# Mutating a nanobody against a toxin-antitoxin translational repressor

The starting design is a 124-residue nanobody (VHH) directed at the cytotoxic translational repressor of a toxin-antitoxin stability system from the Terrabacteria group. All structures and outcomes here are computed predictions, not laboratory measurements.

Target sequence: MPTFETHPRFERDVAKLTQEQYTQWKRALKVFIEAVNTRQFPPHLRVKRVRSVQGVWEMSWAEDGRATFEYGDERRQGETHVYWRRVGTHDIFRNP

Starting nanobody: QVQLQESGGGLVQPGGSLRLSCAASGFSFEKYFMSWVRQAPEKGLEWVSTIGVIPGMTYYKDSVKGRFTVSRDNAKNTLYLQMNSLKPEDAAQYYCARTFPKDDNPSNITIDLRGQGTQVTVSS

Computed backbone of the complex, before any changes:
């Protein structure tokens, strides 16, 4: 099971999602959790690096839904640690 | 109306257990980080536990790790705190709070909504 932390901004981002967006995000997060330890992500998550910021990655959770994260140091041996940065529409790329 | 209402406090002996509940209404509960904080007489608020919006995202004050379990039921808009192996130093008014972290330290939080609290008393 991966471990997670969040940026303070991420919590505010989640609160701004509509209920429909939040449901879409949770559905994608479940798929992300199943894939992150091997980093064998399904193509529809479109996991890739954010070119403008070193160490930052993005994923898609809806047609206009994006989230950004970093990999961090493991908190439990052998379990991937993910630090969530942003979640929202493409607008988050103004400050990923 | 946005509201948090705690319940489940009471008097227990040391080593006993209590389960606190917090009913949330008037907002989209599942989208928010929720915390338990407590206050003993003539002391400031003390952070106890936080539960996030991502599965497995739970945090505890060191002195309660292994004894307390925070959980949530988003279908019922309810936050819970299971308190086992209670000690006299756990006696306090316990508050349910909607919170945001100030930084990556889970104890460093901003409270934007808090209930009236429920009293936990541990007789020695």
């Amino acid at each position: 099971m991966p471990t997670f932390e969040t940026h303070p901004r991420f919590e505010r981002d989640v609160a701004k999602l509509t209920q429909e967006q939040y449901t879409q995000w949770k559905r994608a997060l479940k798929v992300f959790i199943e894939a992150v330890n091997t980093r064998q992500f399904p193509p529809h998550l479109r996991v890739k690096r954010v070119r403008s910021v070193q160490g930052v990655w993005e994923m898609s959770w809806a047609e206009d839904g994006r989230a950004t994260f970093e990999y961090g140091d493991e908190r439990r041996q052998g379990e991937t640690h993910v630090y969530w940065r942003r979640v929202g529409t493409h607008d988050i790329f103004r400050n990923p | 109306q946005v509201q948090l209402q705690e319940s489940g406090g009471g008097l227990v002996q040391p080593g006993g257990s209590l389960r606190l509940s917090c009913a949330a209404s008037g907002f989209s509960f599942e989208k928010y980080f929720m915390s338990w904080v407590r206050q003993a007489p003539e002391k400031g608020l003390e952070w106890v536990s936080t539960i996030g919006v991502i599965p497995g995202m739970t945090y505890y004050k060191d002195s309660v790790k292994g004894r307390f379990t925070v959980s949530r039921d988003n279908a019922k808009n309810t936050l819970y705190l299971q308190m086992n192996s209670l000690k006299p130093e756990d006696a306090a008014q316990y508050y349910c709070a909607r919170t945001f972290p100030k930084d990556d330290n889970p104890s460093n939080i901003t409270i934007d909504l808090r209930g009236q609290g429920t009293q936990v008393t541990v007789s020695s």

Residues are numbered sequentially along each chain, not by an antibody scheme. All three binding loops meet the target. In CDR1, Glu30 and Lys31 make polar contacts between target Ala15 and Lys26, while Tyr32 and Phe33 rest on target Ala15 and Glu11. In CDR2, Val53 meets target Val14, Ile54 sits in a hydrophobic patch formed by strands and helices, and Met57 lies on target Thr6. In CDR3, Phe100 and Pro101 cover the helical target residues Pro8, Glu11 and Arg12.

1. The first variant changes Phe33 to Trp in CDR1, where the phenyl ring lies against target Glu11. It is a better predicted binder and becomes the running best. Trp33 keeps the packing and adds a hydrogen bond to Glu11. The gain probably comes from the indole NH, a donor that phenylalanine lacks.

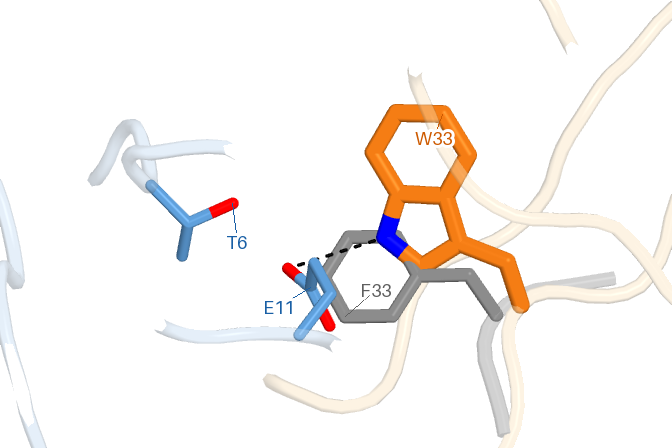
Phe33 to Trp beside target Thr6 and Glu11, with the old side chain gray, the new one orange and target residues blue. These views use one predicted model apiece and draw its polar contacts as dashes; the text goes by what most predictions agree on, which may be fewer bonds.

2. Pro101 to Tyr replaces a CDR3 residue that rests on target Pro8 and Glu11. The modelled interaction gets much weaker, and proline stays. The nanobody can no longer be placed with confidence, perhaps because a large ring does not fit so close to the helix.

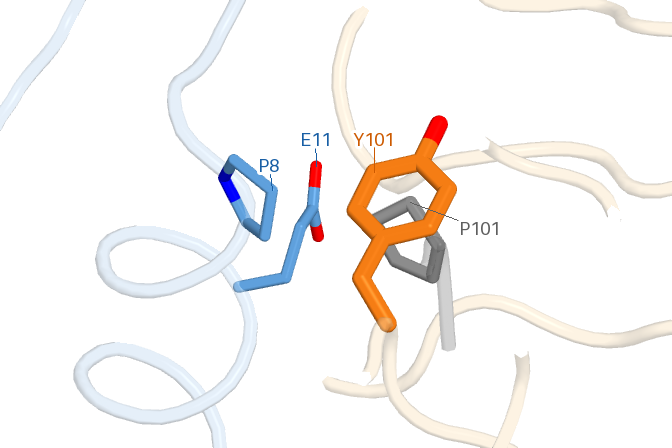
Pro101 to Tyr, with target Pro8 and Glu11.

3. Asp103 to Thr alters a CDR3 position that only grazes target Pro8. The modelled interaction gets stronger, and Thr103 joins Trp33 in the running best. Threonine makes the same marginal contact, so the contacts do not explain the gain.

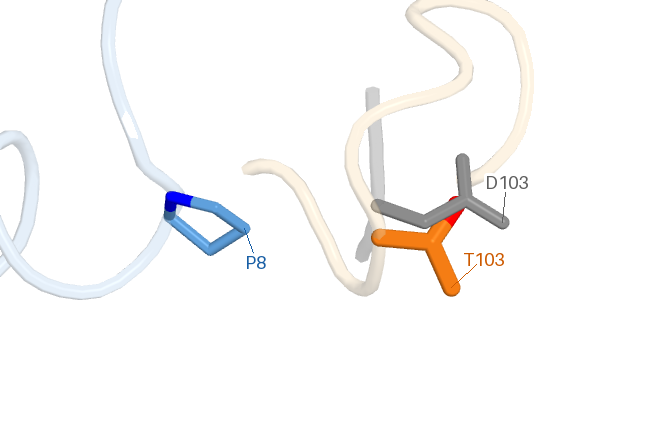
Asp103 to Thr near target Pro8.

4. Glu30 to Asp shortens a CDR1 residue that hydrogen-bonds to target Gln19, meets Tyr22 through packing and a backbone hydrogen bond, and forms a salt bridge with Lys26. This variant is a poorer predicted binder and is set aside. Asp30 keeps everything but the salt bridge, which suggests that a carboxylate one methylene shorter cannot reach the lysine.

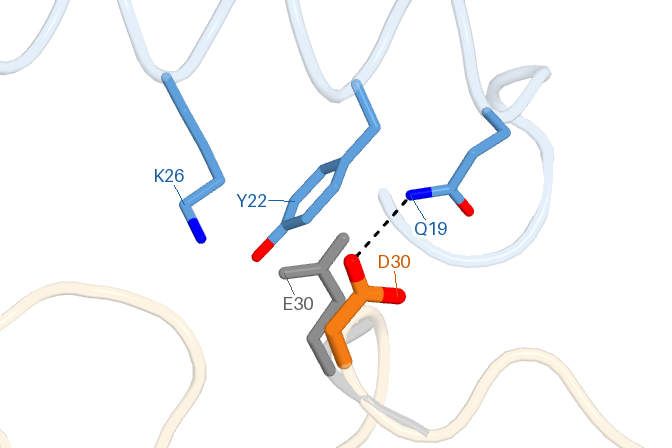
Glu30 to Asp, with target Gln19, Tyr22 and Lys26.

5. Ile54 to Leu moves a branch in the CDR2 side chain that, in the running best, touches target Phe4, Phe10, Trp25 and Trp84. The result is a better predicted binder, and the mutation is kept. Leu54 touches only Phe4 and Trp84, but the binder's Pro55 now also lies against Phe4. Leucine may let the loop as a whole settle more favorably on this patch.

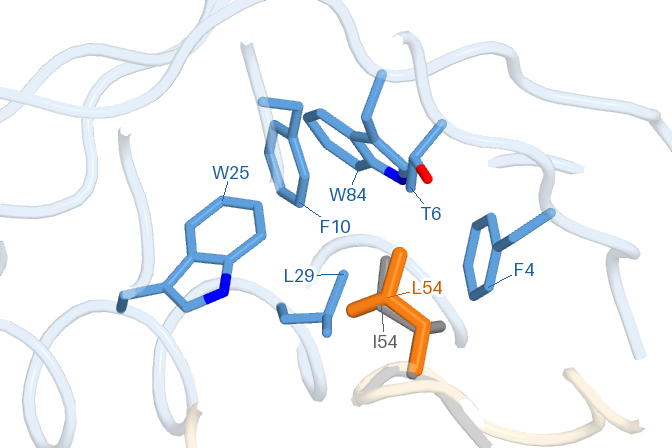
Ile54 to Leu among target Phe4, Thr6, Phe10, Trp25, Leu29 and Trp84.

6. This variant combines Trp33 to Phe in CDR1 with Val53 to Thr in CDR2. Trp33 packs against and hydrogen-bonds to target Glu11, while Val53 lightly brushes Glu11 and Tyr22. The modelled interaction becomes much weaker, and neither mutation is kept. Phe33 loses the hydrogen bond, and Thr53 makes its own to Glu11. Given the first variant, losing tryptophan probably contributes, but the effect of threonine is not isolated.

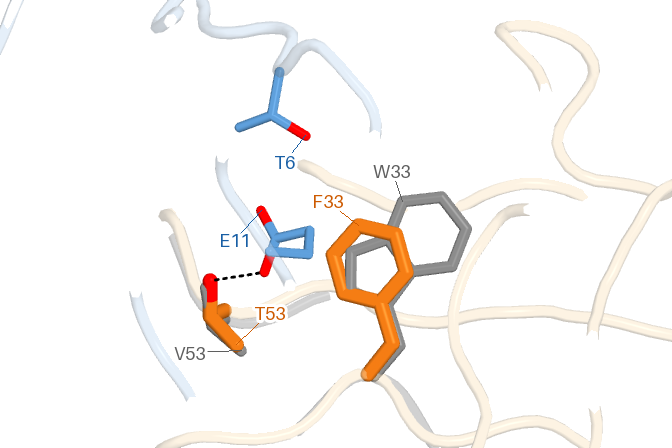
Trp33 to Phe and Val53 to Thr, with target Thr6 and Glu11.

7. Phe100 to Leu removes a CDR3 ring that spans target Glu11, Arg12 and Ala15. The variant is a far poorer predicted binder and is dropped. No reliable binding arrangement emerges. Leucine is hydrophobic too, but its shorter, branched shape may cover this helix face less well.

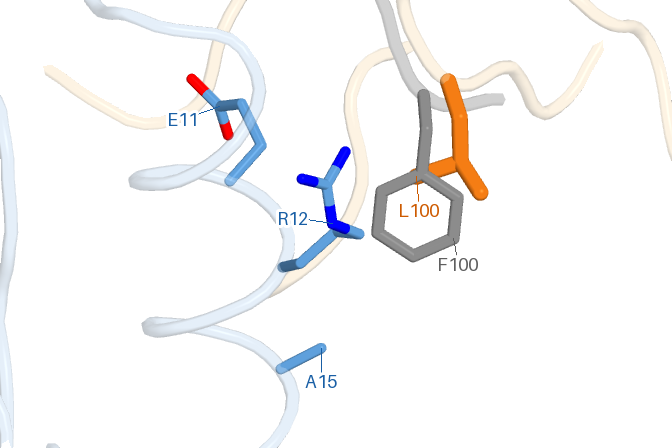
Phe100 to Leu, with target Glu11, Arg12 and Ala15.

8. Phe100 to Tyr adds a hydroxyl to the ring lying on those same three target residues. The modelled interaction gets far weaker, so Phe100 stays. The nanobody's placement is again uncertain. One possibility is that the hydroxyl finds neither room nor a hydrogen-bond partner.

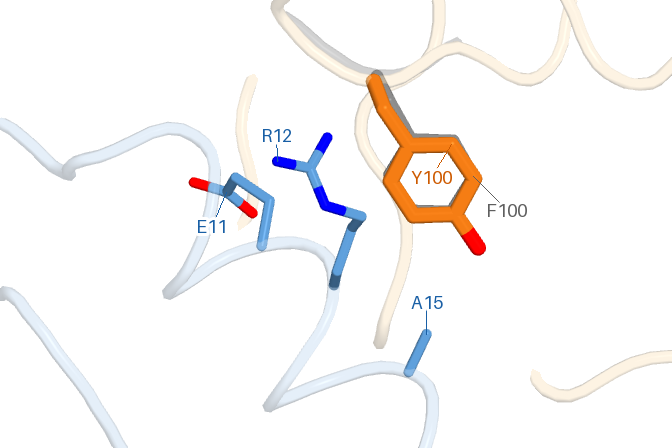
Phe100 to Tyr beside target Glu11, Arg12 and Ala15.

9. Phe100 to Asp puts a short acid where the ring meets target Glu11, Arg12 and Ala15. A much poorer predicted binder results, and it is discarded. There is no dependable pose to inspect. Although aspartate could in principle pair with Arg12, it gives up the packing surface and may be repelled by Glu11.

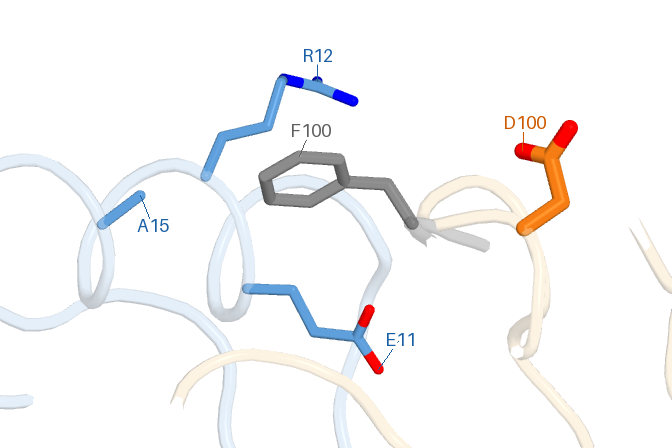
Phe100 to Asp near target Glu11, Arg12 and Ala15.

10. Thr103 to Arg places a long, positive side chain at the CDR3 position that skims target Pro8. The modelled interaction weakens sharply, and threonine is retained. The complex has no trustworthy geometry. Arginine's bulk or charge may disturb the loop, even from a position with little direct contact.

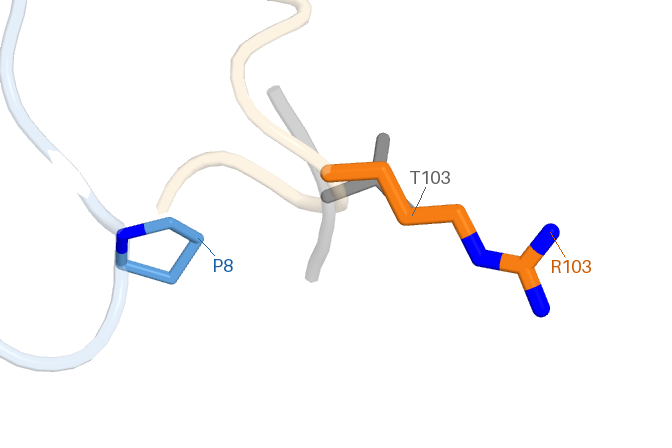
Thr103 to Arg near target Pro8.

11. Pro55 to Phe changes the CDR2 residue resting on target Phe4. This variant is a far poorer predicted binder and is not kept. It cannot be positioned reliably on the target. A phenyl ring matches the patch's hydrophobic chemistry, but it may be too large, or the loop may depend on proline's constrained backbone.

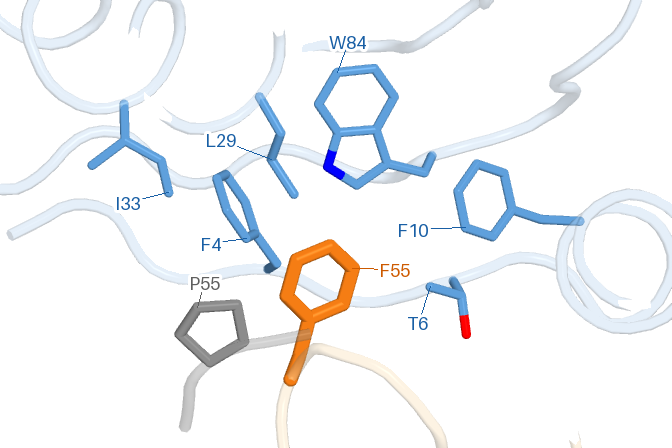
Pro55 to Phe, with target Phe4, Thr6, Phe10, Leu29, Ile33 and Trp84.

12. Tyr59 to Ser trims a CDR2 side chain that only just reaches target Phe4. The modelled interaction gets weaker, and tyrosine stays. Ser59 makes no consistent target contact. So little contact is lost that the ring may also matter indirectly, by supporting CDR2.

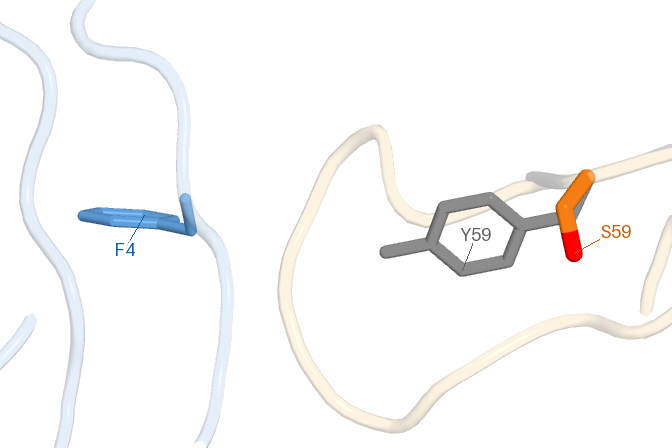
Tyr59 to Ser near target Phe4.

13. Tyr32 to Glu exchanges the CDR1 ring on target Ala15 for an acid. The variant is a much poorer predicted binder, leaving the running best unchanged. The nanobody adopts a different pose, in which Glu32 forms salt bridges with target Arg27 and Lys30. These apparently do not make up for the original fit.

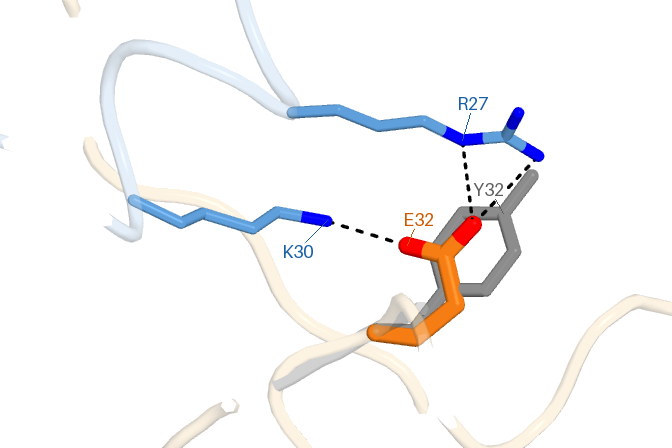
Tyr32 to Glu, with target Arg27 and Lys30 and the previous binder superimposed on the variant's pose.

14. Phe100 to Met and Asp104 to Asn are made together in CDR3. Phe100 covers target Glu11, Arg12 and Ala15, while Asp104 lies at the fringe of Thr6, His7 and Pro8. The modelled interaction is weaker, and both mutations are dropped. Met100 keeps Glu11 and Arg12 but loses Ala15, and Asn104 hydrogen-bonds to target Tyr83. Reduced helix coverage is a plausible cause, though the two effects cannot be separated.

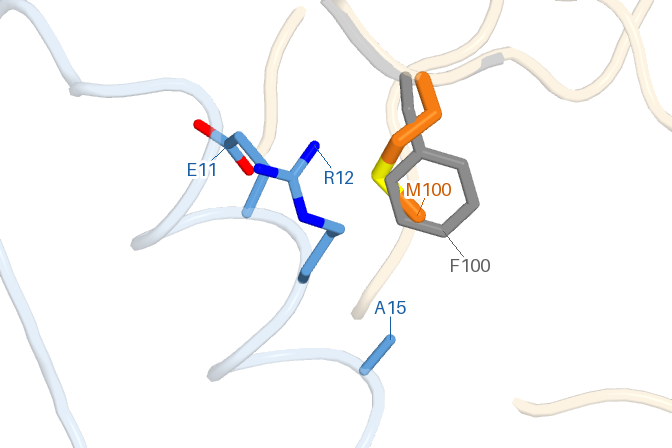
Phe100 to Met, with target Glu11, Arg12 and Ala15.

15. Glu30 to Val replaces the CDR1 acid that engages target Gln19, Tyr22 and Lys26. This gives a far poorer predicted binder, and Glu30 stays. Val30 still packs against Tyr22 but loses both hydrogen bonds and the salt bridge, while binder Ser28 picks up a bond to Gln19. The larger penalty than with aspartate suggests that the hydrogen bonds matter as well as the salt bridge.

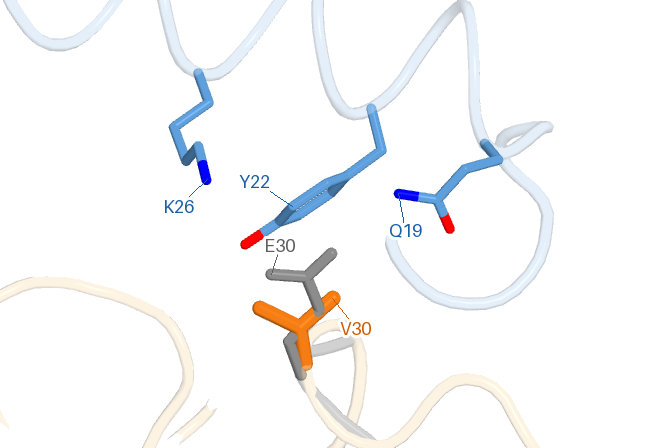
Glu30 to Val, with target Gln19, Tyr22 and Lys26.

16. Pro101 to Ser is paired with Asp104 to Leu in CDR3. Pro101 rests on target Pro8 and Glu11, and Asp104 grazes Thr6, His7 and Pro8. The modelled interaction gets much stronger, and both mutations enter the running best. Ser101 makes two hydrogen bonds to Glu11, one involving backbone, while Leu104 remains peripheral. Elsewhere in the binder, Trp33 loses its hydrogen bond to Glu11 but gains packing on target Thr6 and Phe10, Ser28 bonds to target Gln19, and Lys31 loses contact with target Val14. Serine may be a better partner for Glu11, and removing an acid may also help, but neither mutation is tested alone.

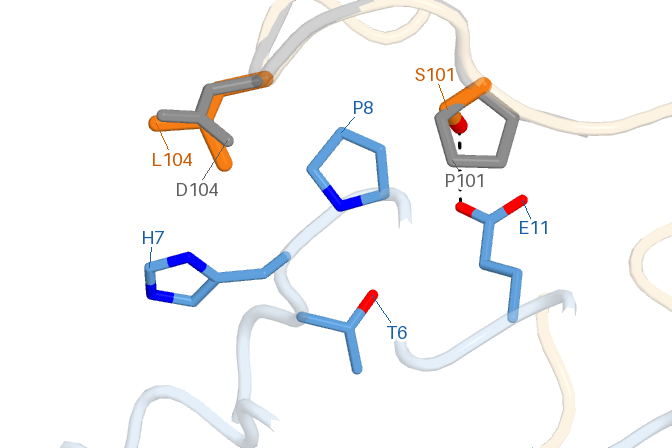
Pro101 to Ser and Asp104 to Leu, with target Thr6, His7, Pro8 and Glu11.

Variant 16 is the best design overall. It carries Phe33 to Trp, Ile54 to Leu, Pro101 to Ser, Asp103 to Thr and Asp104 to Leu, and it is a far better predicted binder than the start, with a confidently modelled interface.

Final nanobody: QVQLQESGGGLVQPGGSLRLSCAASGFSFEKYWMSWVRQAPEKGLEWVSTIGVLPGMTYYKDSVKGRFTVSRDNAKNTLYLQMNSLKPEDAAQYYCARTFSKTLNPSNITIDLRGQGTQVTVSS

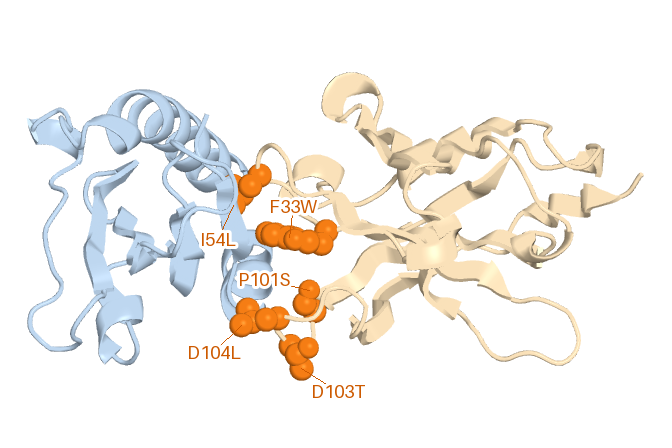
The whole final complex, with the target pale blue, the binder pale orange and the side chains that differ from the start as orange spheres.

The predictions favor a binder that surrounds target Glu11 with both packing and hydrogen bonds. Tryptophan at binder position 33 covers target Thr6, Phe10, Glu11 and Val14. Phenylalanine at 100 spans Glu11, Arg12 and Ala15, and a small serine at 101, introduced together with leucine at 104, supplies the hydrogen bonds.

On one side, the target's Phe4 and Trp84 patch suits the compact hydrophobic pair Leu54 and Pro55, with Tyr59 retained nearby. On the other, target Gln19 and Tyr22 suit a polar CDR1 built from Ser28, Glu30 and Lys31, with the Tyr32 ring on target Ala15. Glutamate is the favored residue at 30, although its salt bridge to Lys26 is not among the final design's contacts. At the peripheral position 103, threonine is preferred to either charged residue tried.

The predictions disfavor replacing Phe100, even with tyrosine, and putting large rings at 55 or 101. They also argue against arginine at 103, an acid at 32, serine at 59, and a shorter or nonpolar side chain at 30.